# Fitting a helical minibinder to a Tannerella DUF4221 protein

How does a small binder cover greasy side chains without stranding the polar groups between them? This site on a DUF4221 domain-containing protein from Tannerella mixes aromatic rings and methionines with charges and exposed loop backbone. Burying a ring is usually rewarding, while taking water from a polar group is costly unless a new partner replaces it.

Target sequence: MKQFCLILAGVLMVLSCSHEKKVTEKKKSPEAIIGMEKDTLSIDLDDTSLPHYHTLAAFSLNTNDYLIGYNDQTHALDVFDFTNGVVRDIKLYREGRQAVAGEINELYATSLDSIWILADKTVYLFDTAGIIHEKHELTVDEGEYIINTSNYSNASIRLYFNAHSQSMYYVTLKMGDEPIFYINEADLRQGKHKKIVLPYTGAEQGVGHLYGWMQHPNVTYHFPLVIYNFPFNSNVYTIDLHSGIVKTYGADSRYTRNTASETHSATMEDWYRHLIENVHFYEVNYDLYRKRYYRLHVNGIDFTAGMAIDKQLFKKQLFLTVFDQDLNVIDEFPLSNDTYNLNGGWGVFEKGFFIIKDHPNAEFPDDDKMRYDVFRFG

Starting binder sequence: MEKLDVDEAMELFDEMMDEVIDELDEDEFEETFEEIKEEVMENTDDEDKPAVEYFILNKHEYYYFKRKR

Predicted complex (target, then binder):
């Protein structure tokens, strides 16, 4: 008997001595075939609302899709009811007993009755009437700083509130020769605080200045999981807050590089060049309605000297990766060029994964609408 | 006190940027950003300079796109 793996391997190995063999085996798993459906939707803006938001919360309630965005031009929360086509605002005060001090850094909401905002080191619980029901100063240990969703390099570091335990989750950075990220848990009823070091398995050599602005992890939650990834690499990590078990998930793109190059420079010019030339992986978003996850990322492109930075950055293409409930990659989709704002403005609705259509390099008229696409997968 | 800690330095940086951001074109932005960064850094306690520089640099994209709004 000749080796039967040699007969199969002989077909591949006889032909594998040539590159011709590589092109004959591109069959995808029959269990991973999914379709992508896309709806284009819009909502009318009022006089002061914005066509996109970086600091936002998206949720569905009783089949209605809502977006709450911080409007820094008016110091307000803009509330979009996408089902009824209505936008309104919740004014925030700068002074007095109901004041929110400082810039709004994060939002967390899963209903209209309980809107959490983080400003500086303080979390505030609002209702839709704009009444502050709770105000808590978060514990930040000496030498640590709260880090939040960043507009730079689009790292998303989400605020999370667990209503069952009444605990707020937030991320701090301890600066030093080797920076350390912590997941903080603040029990808002008992006043207890604890921290868990964010594990650096396989990615820790990239923390610091080696990856320019790609220094912060993306951090999201599917309790009891903390889900994190680094913008410079395609891998996804979880830590289970109950068990302490850490897992690593390979999540390579089939279209792009899967690791950014290193840089040893700390200049702004070199960091923009690095951002333009490299892949950049965004956060992993949990879809509780379909029990799936979604991740966006962009490819690297050649840097063009003398061209405006934003014009180059927005030449990059978005890619959408779909994961099953176990964080296995199911499929990946290149998205349309010149369509979406690459600096945030996406989330999960009951009707699908949405991305706001507000590409700054597109020629479209000023209009009175926020436009978005909603994606669903088979 | 003449020297700033991290929180004071970042508040000063944001105040200085907010005063000018609406008036800057793209060429003016890079020069002004660097000038404001240097002024804030000069007024920052030496032990806090690495953290302040880190946070200022990580705000560059935010202000770049805020200018365009």
């Amino acid at each position: 008997m000749k080796q039967f793996c040699l007969i199969l391997a002989g077909v591949l190995m006889v032909l594998s001595c040539s590159h011709e063999k590589k092109v004959t085996e591109k069959k995808k798993s029959p269990e991973a075939i999914i379709g992508m459906e896309k709806d284009t939707l819009s909502i009318d803006l009022d006089d002061t609302s914005l066509p996109h938001y970086h600091t936002l919360a998206a949720f569905s309630l009783n089949t209605n899709d809502y977006l709450i965005g911080y409007n820094d031009q008016t110091h307000a929360l803009d509330v979009f009811d996408f089902t009824n086509g209505v936008v309104r605002d919740i004014k925030l005060y700068r002074e007095g007993r109901q004041a929110v001090a400082g810039e709004i850094n994060e939002l967390y909401a899963t209903s209209l009755d309980s809107i959490w905002i983080l400003a500086d080191k303080t979390v505030y619980l609002f209702d839709t009437a704009g009444i502050i029901h709770e105000k808590h100063e978060l514990t930040v240990d000496e030498g640590e700083y709260i880090i939040n969703t960043s507009n730079y390099s689009n790292a998303s570091i989400r605020l999370y509130f667990n209503a069952h335990s009444q605990s707020m989750y937030y991320v701090t950075l301890k600066m030093g020769d080797e920076p350390i990220f912590y997941i903080n848990e603040a029990d808002l009823r008992q006043g207890k605080h604890k921290k868990i070091v964010l594990p650096y398995t396989g990615a820790e050599q990239g923390v610091g200045h080696l990856y320019g602005w790609m220094q912060h992890p993306n951090v999201t939650y599917h309790f009891p999981l903390v889900i994190y990834n680094f913008p410079f690499n395609s891998n996804v990590y979880t830590i289970d807050l109950h068990s302490g078990i850490v897992k690593t998930y390979g999540a390579d793109s089939r279209y792009t590089r899967n690791t950014a190059s290193e840089t040893h420079s700390a200049t702004m010019e070199d960091w923009y060049r690095h951002l333009i030339e490299n892949v950049h992986f965004y956060e992993v978003n949990y879809d509780l309605y379909r029990k799936r996850y979604y991740r966006l990322h962009v490819n690297g492109i050649d840097f063009t000297a003398g061209m405006a930075i934003d014009k180059q950055l927005f030449k990059k293409q978005l890619f959408l990766t779909v994961f099953d409930q176990d964080l296995n990659v199911i499929d990946e989709f290149p998205l349309s060029n010149d369509t979406y704002n690459l600096n945030g403005g996406w989330g999960v609705f009951e009707k699908g994964f949405f991305i706001i259509k507000d590409h700054p390099n597109a020629e479209f008229p000023d209009d009175d609408k926020m436009r978005y696409d909603v994606f669903r997968f088979g | 006190m003449e020297k700033l800690d991290v929180d004071e330095a970042m508040e000063l940086f944001d105040e200085m940027m907010d005063e000018v951001i609406d008036e800057l074109d793209e060429d003016e932005f890079e020069e002004t950003f660097e000038e404001i960064k240097e002024e804030v850094m000069e007024n920052t306690d030496d032990e806090d300079k690495p953290a302040v520089e880190y946070f200022i640099l990580n705000k560059h994209e935010y202000y770049y796109f805020k200018r365009k709004r």

All structures and binding outcomes here are computed predictions, with nothing measured in an assay.

The 69-residue binder docks mainly through its third helix. Each variant carries one or more swaps and is compared with the reference, the best design so far. Swaps are always in the binder, and every residue numbered above 69 belongs to the target.

## The face of the third helix

Is the Phe55 to Leu variant predicted to bind more strongly?

Result: No, it appears to bind more weakly. Phe55 rests against target Tyr145, and with leucine the binder cannot be placed reliably. An aromatic ring may suit that tyrosine better than a smaller, branched chain.

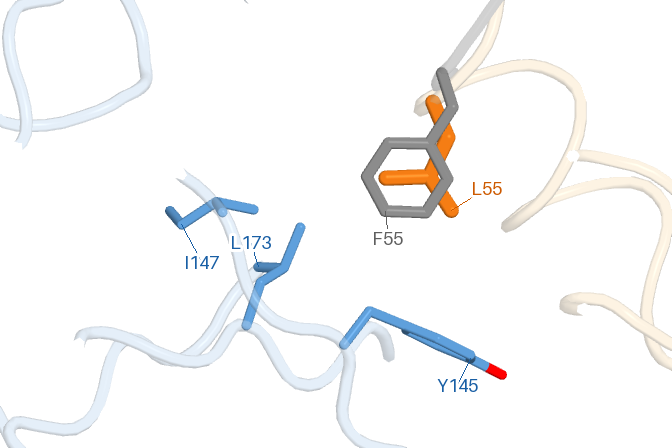
Phe55 to Leu near target Tyr145, Ile147 and Leu173, with the old side chain gray, the new one orange and target residues blue. Each close-up shows one of several predicted models, with close polar atoms joined by dashes; the description keeps to bonds found in a majority of the models.

Briefly, what do Asp48 to Tyr, Leu57 to Ala and Phe65 to Ile do to binding?

Result: They are predicted to impair it. In the reference, Asp48 only grazes target Tyr145, but Leu57 covers Met268 and Trp271, and Phe65 meets Asp310, Leu313 and Phe314. Shrinking those side chains plausibly costs packing, although the variant's docking is too uncertain to tell.

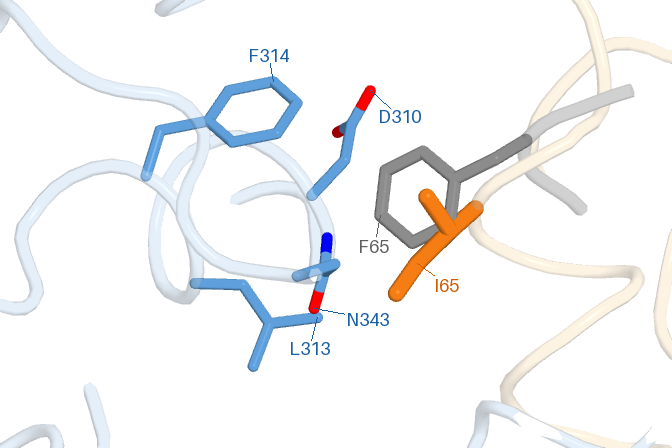
Phe65 to Ile beside target Asp310, Leu313 and Phe314.

Do Tyr54 to Ser and Leu57 to Ile disrupt association with the target?

Result: Yes, predicted association is disrupted. No dependable arrangement emerges. Serine is probably too short to replace Tyr54 against target Leu173, Met175 and His216, though isoleucine's branch near the backbone could also hurt.

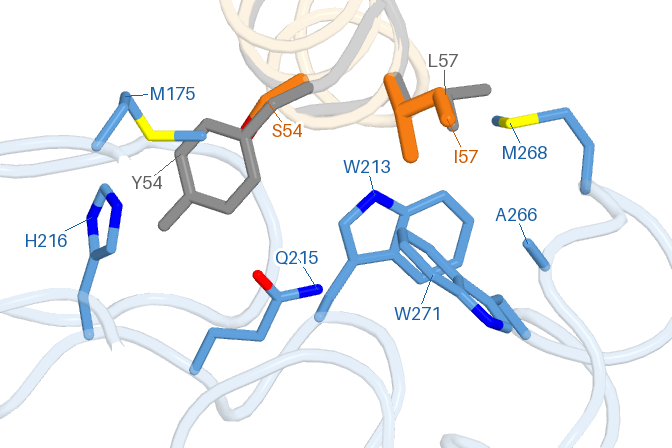
Tyr54 to Ser and Leu57 to Ile, overlaid on the earlier pose, near target Met175, His216 and Met268.

Following Tyr54 to Phe, how does the binder compare with the reference?

Result: It is predicted to bind worse. This swap removes only the hydroxyl from a residue that hydrogen-bonds to target His216. The binder's placement becomes uncertain, suggesting that the bond matters alongside the ring.

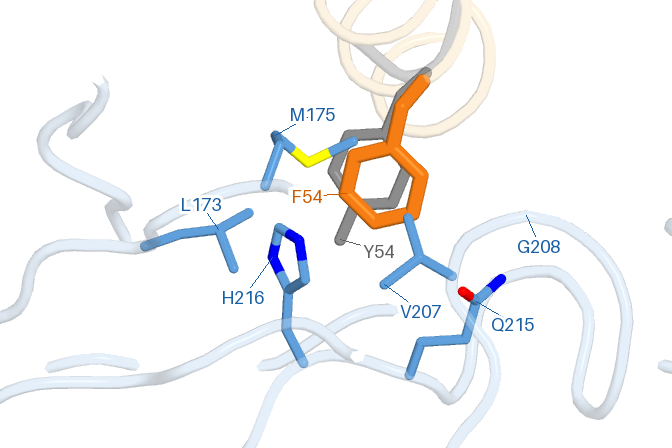
Tyr54 to Phe among target Leu173, Met175 and His216.

Are Leu57 to Lys, Lys59 to Glu and Phe65 to Val favourable or unfavourable together?

Result: Neither; the prediction looks neutral. Lys57 preserves leucine's packing and adds a hydrogen bond to the backbone of target Ala266, while Glu59 gains one to the backbone of Tyr152. Val65 meets Asn343 but abandons Asp310, Leu313 and Phe314. Gains and losses may cancel, and the starting design remains the reference.

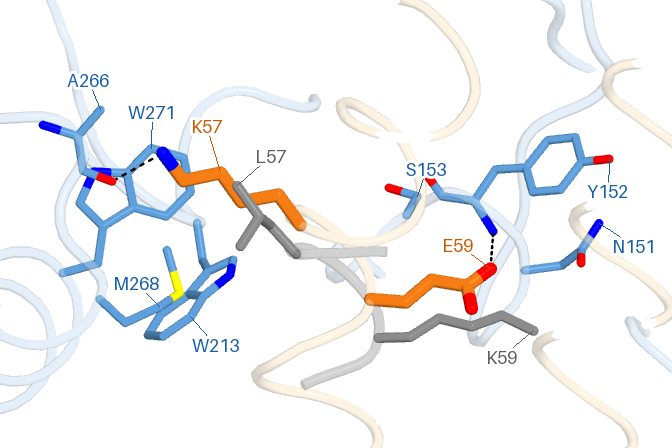
Leu57 to Lys and Lys59 to Glu near target Tyr152, Trp213 and Ala266.

## The flanks at target Asp310 and Tyr145

What is the call on Glu26 to Lys, Pro50 to Glu and Lys68 to Arg: keep, cut or indifferent?

Result: Cut; predicted binding worsens. Glu26, in the second helix, hydrogen-bonds to the backbone of target Ile309 despite lying near negative Asp310. Lys68 forms a salt bridge with that aspartate, and Pro50 has no lasting contact. Charge alone would seem to favour Lys26, and without a trustworthy pose the contacts leave this loss unexplained.

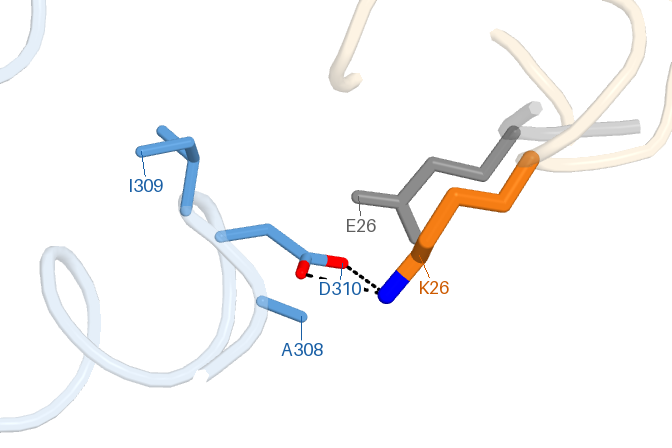
Glu26 to Lys beside target Ala308, Ile309 and Asp310.

Is the Phe55 to Trp variant predicted to bind more strongly?

Result: No, it appears weaker. The binder again lacks a well-defined placement. Since both leucine and tryptophan fall short, the fit against target Tyr145 seems sensitive to size and shape, at least in the starting design.

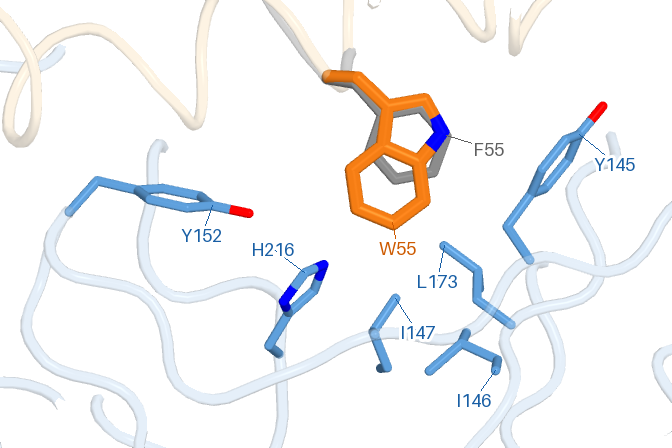
Phe55 to Trp, overlaid on the earlier pose, near target Tyr145, Ile147 and Leu173.

## Around target Trp213

In brief, how do Leu57 to Met, Asn58 to Arg and Lys68 to Leu affect binding?

Result: They improve predicted binding greatly, and all three enter the reference. Where Asn58 touched target Tyr152, Arg58 lies against Ile147 and Trp213 and hydrogen-bonds to Ser150 and the backbone of Asn148. Met57 keeps Met268, loses Trp271 and trades a backbone bond to Trp213 for packing. Leu68 still touches Asp310, without the salt bridge. Arginine's long reach and polar tip may suit this mixed surface, but no swap can be credited alone.

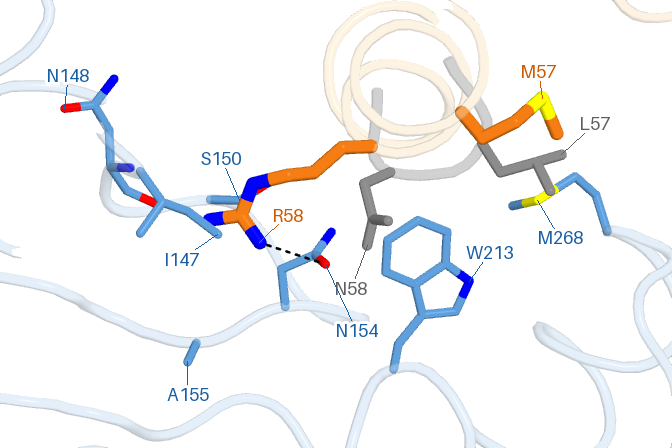
Asn58 to Arg and Leu57 to Met near target Ile147, Asn148, Trp213 and Met268.

Does Glu61 to Leu disrupt association?

Result: No, predicted association is promoted, and Leu61 is carried forward. Glutamate hydrogen-bonded to target Tyr152 and Ser153. Leucine gives up those bonds and nestles among Tyr152, Trp213, Tyr272 and Leu275. Filling this hydrophobic pocket probably pays better than holding a charge at its edge.

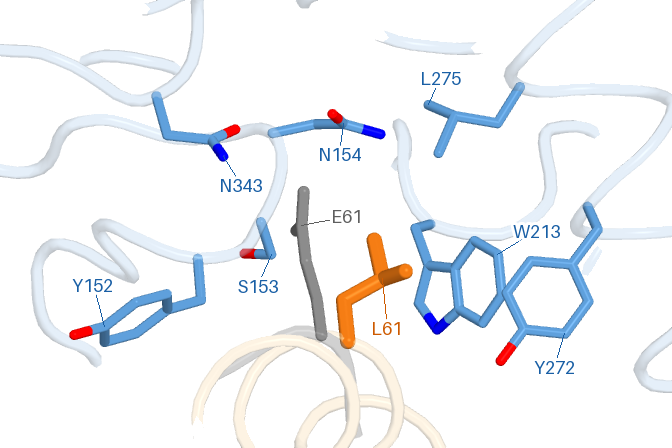
Glu61 to Leu among target Tyr152, Trp213, Tyr272 and Leu275.

After Asp7 to Trp, Glu26 to Tyr and Leu61 to Tyr, how does the binder compare?

Result: It is predicted to bind comparably, so the reference stays. Trp7, in the first helix, exchanges a salt bridge with target Lys121 for broader packing. Tyr26 loses the bond to Ile309, while Tyr61 occupies leucine's pocket and extends to hydrogen-bond with Asn343. The extra contacts bring no net benefit.

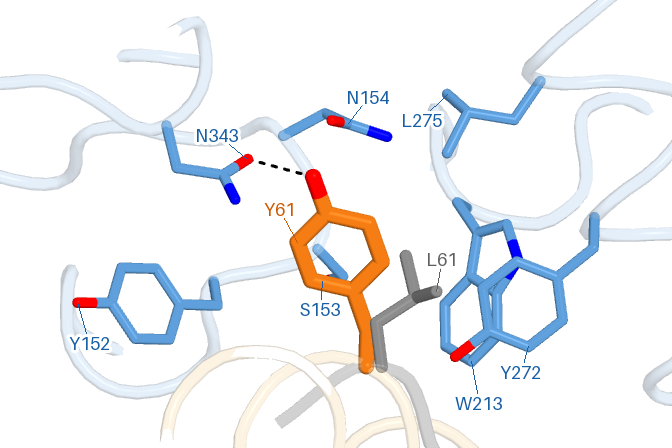
Leu61 to Tyr near target Trp213, Tyr272 and Asn343.

Is combining Phe55 to Trp, Arg58 to Phe and Leu61 to Met favourable or unfavourable?

Result: Neither; it is modelled as neutral and is not retained. Trp55 spreads onto target Ile147, Met175 and His216. Phe58 packs against Trp213 and His216, to which the current reference's arginine hydrogen-bonds, and Met61 keeps most of leucine's contacts. Trp55 hurt earlier, so its new neighbours may accommodate it or offset its cost.

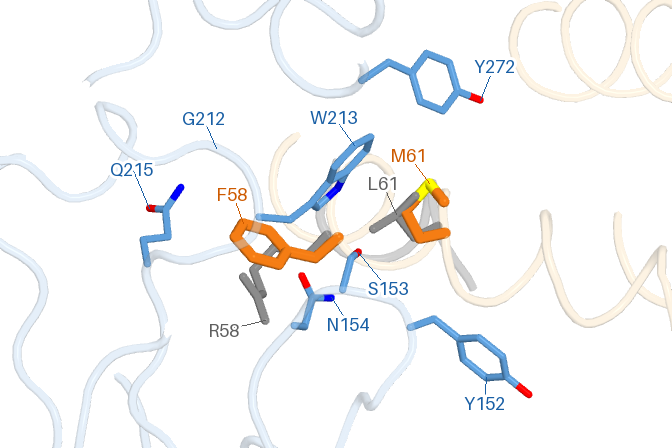
Arg58 to Phe and Leu61 to Met near target Trp213, Gln215 and Tyr272.

Keep, cut or indifferent: Glu30 to Asp with Arg58 to Pro?

Result: Cut; computed binding worsens. Asp30, in the second helix, maintains glutamate's contacts with target Tyr272. Pro58 loses the bonds to Trp213 and His216 and merely brushes the surface. Proline also tends to distort helices, making it the likelier cause.

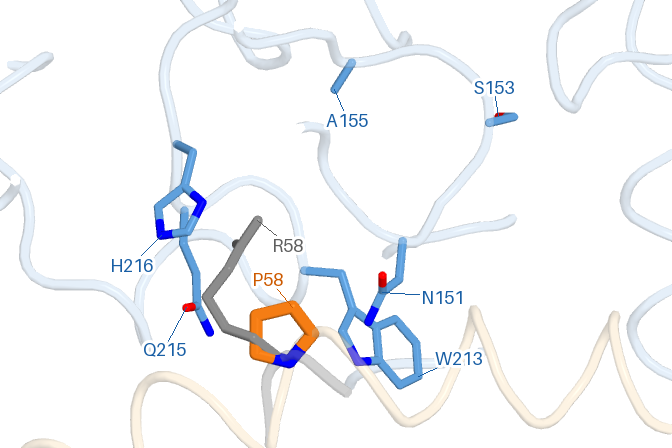
Arg58 to Pro near target Asn151, Trp213 and His216.

## The Met268 and Tyr272 patch and the polar rim

Is the His60 to Asn variant predicted to bind more strongly?

Result: Yes, it appears stronger and becomes the reference. Like histidine, Asn60 touches target Trp213, Met268 and Tyr272 and hydrogen-bonds to Tyr272, while binder Glu30 loses its own bond to that tyrosine. The contacts do not explain the gain, though a smaller residue may fit more easily.

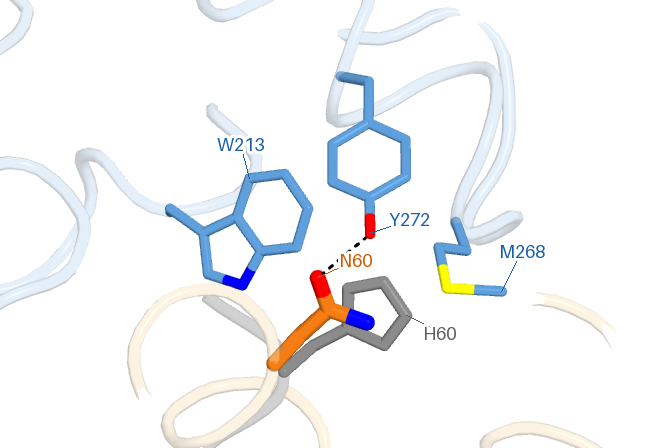
His60 to Asn against target Trp213, Met268 and Tyr272.

Briefly, what do Phe33 to Ala, Arg58 to Lys and Tyr64 to Phe mean for binding?

Result: They are predicted to impair it severely. Ala33 loses phenylalanine's contact with target Met268. Lys58 still touches His216 but no longer hydrogen-bonds to it or to Asn148, bonding with Asn154 and Trp213 instead. Phe64 stays against Ile309 and Asp310 without tyrosine's hydrogen bonds. Any of these losses could contribute.

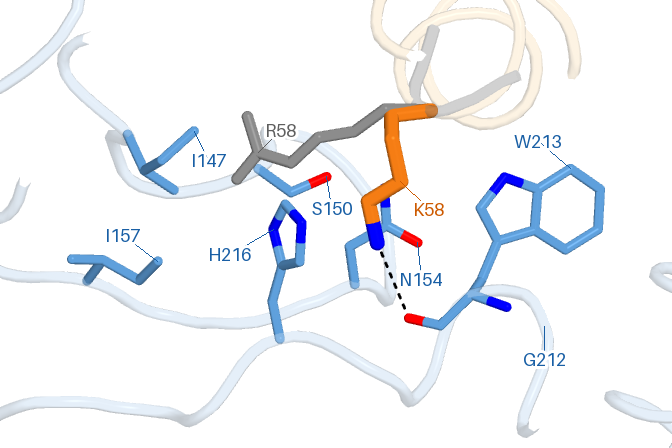
Arg58 to Lys near target Asn154, Trp213 and His216.

Do Tyr62 to Lys and Arg69 to Gln disrupt association?

Result: No, predicted association is about the same, and the reference stands. Lys62 replaces a glancing tyrosine and forms a salt bridge with target Glu103. At the binder's tail, Gln69 gives up a bridge with Asp72 for a hydrogen bond to Tyr152. The exchanges plausibly balance.

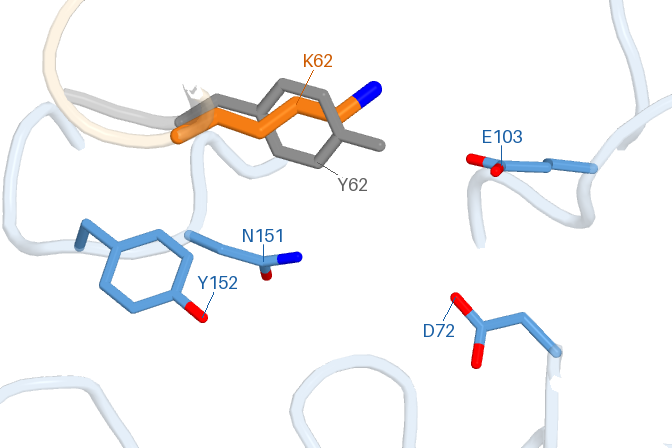
Tyr62 to Lys near target Asp72, Glu103 and Tyr152.

Following Glu30 to Asp and Asn60 to Val, how does the binder compare with the reference?

Result: It is predicted to bind better, and both swaps are kept. Val60 still packs against target Trp213, Met268 and Tyr272 but drops the hydrogen bond to Tyr272, which Asp30 now supplies. Binder Phe29 also reaches Met268. The pair may divide the work, with valine covering nonpolar surface and aspartate satisfying the tyrosine.

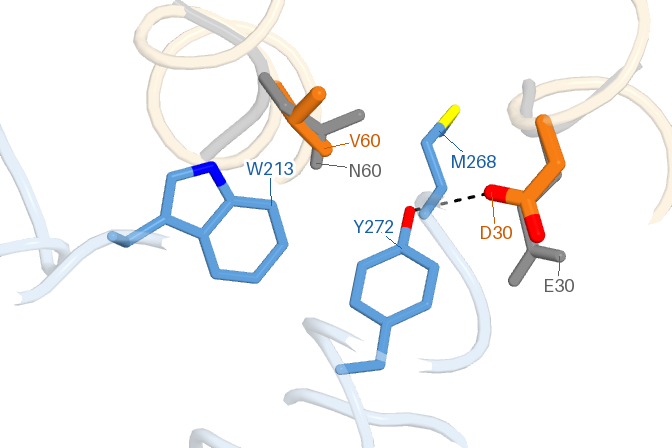
Asn60 to Val and Glu30 to Asp beside target Trp213, Met268 and Tyr272.

## What this target wants

That variant is the best overall, with predicted binding far better than the start and a confidently modelled interface. It carries Glu30 to Asp, Leu57 to Met, Asn58 to Arg, His60 to Val, Glu61 to Leu and Lys68 to Leu.

Final binder sequence: MEKLDVDEAMELFDEMMDEVIDELDEDEFDETFEEIKEEVMENTDDEDKPAVEYFIMRKVLYYYFKRLR

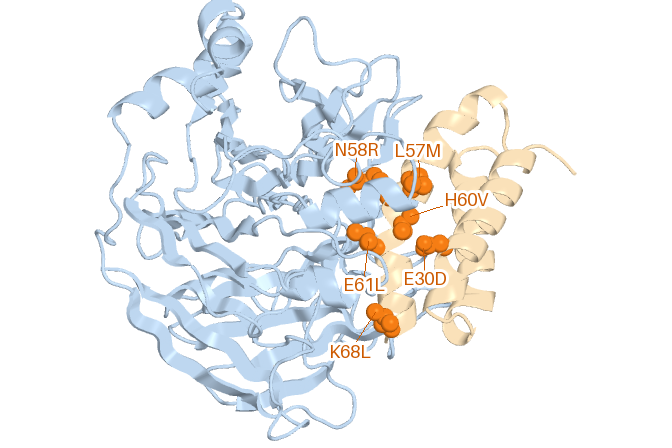
The final complex, with the target pale blue, the binder pale orange and side chains changed from the start as orange spheres.

The predictions favour a hydrophobic centre on the binder's third helix: Met57, Val60 and Leu61 over target Trp213, Met268 and their neighbours. The evidence is cleanest at 61, where leucine alone improves on glutamate. The second helix backs this up with Phe29 and Phe33 on Met268, and Asp30 bonded to Tyr272.

Around that centre, they favour side chains that both pack and hydrogen-bond: Tyr54 and Arg58 at target His216, and Tyr64 at Ile309 and Asp310. Phe55 and Phe65 provide aromatic cover on either flank.

They argue against removing Tyr54's hydroxyl or putting leucine at 55, where tryptophan is tolerated only alongside other changes. With less certainty, because the swaps come in groups, they also disfavour proline or lysine at 58, alanine at 33 or 57, and phenylalanine at 64.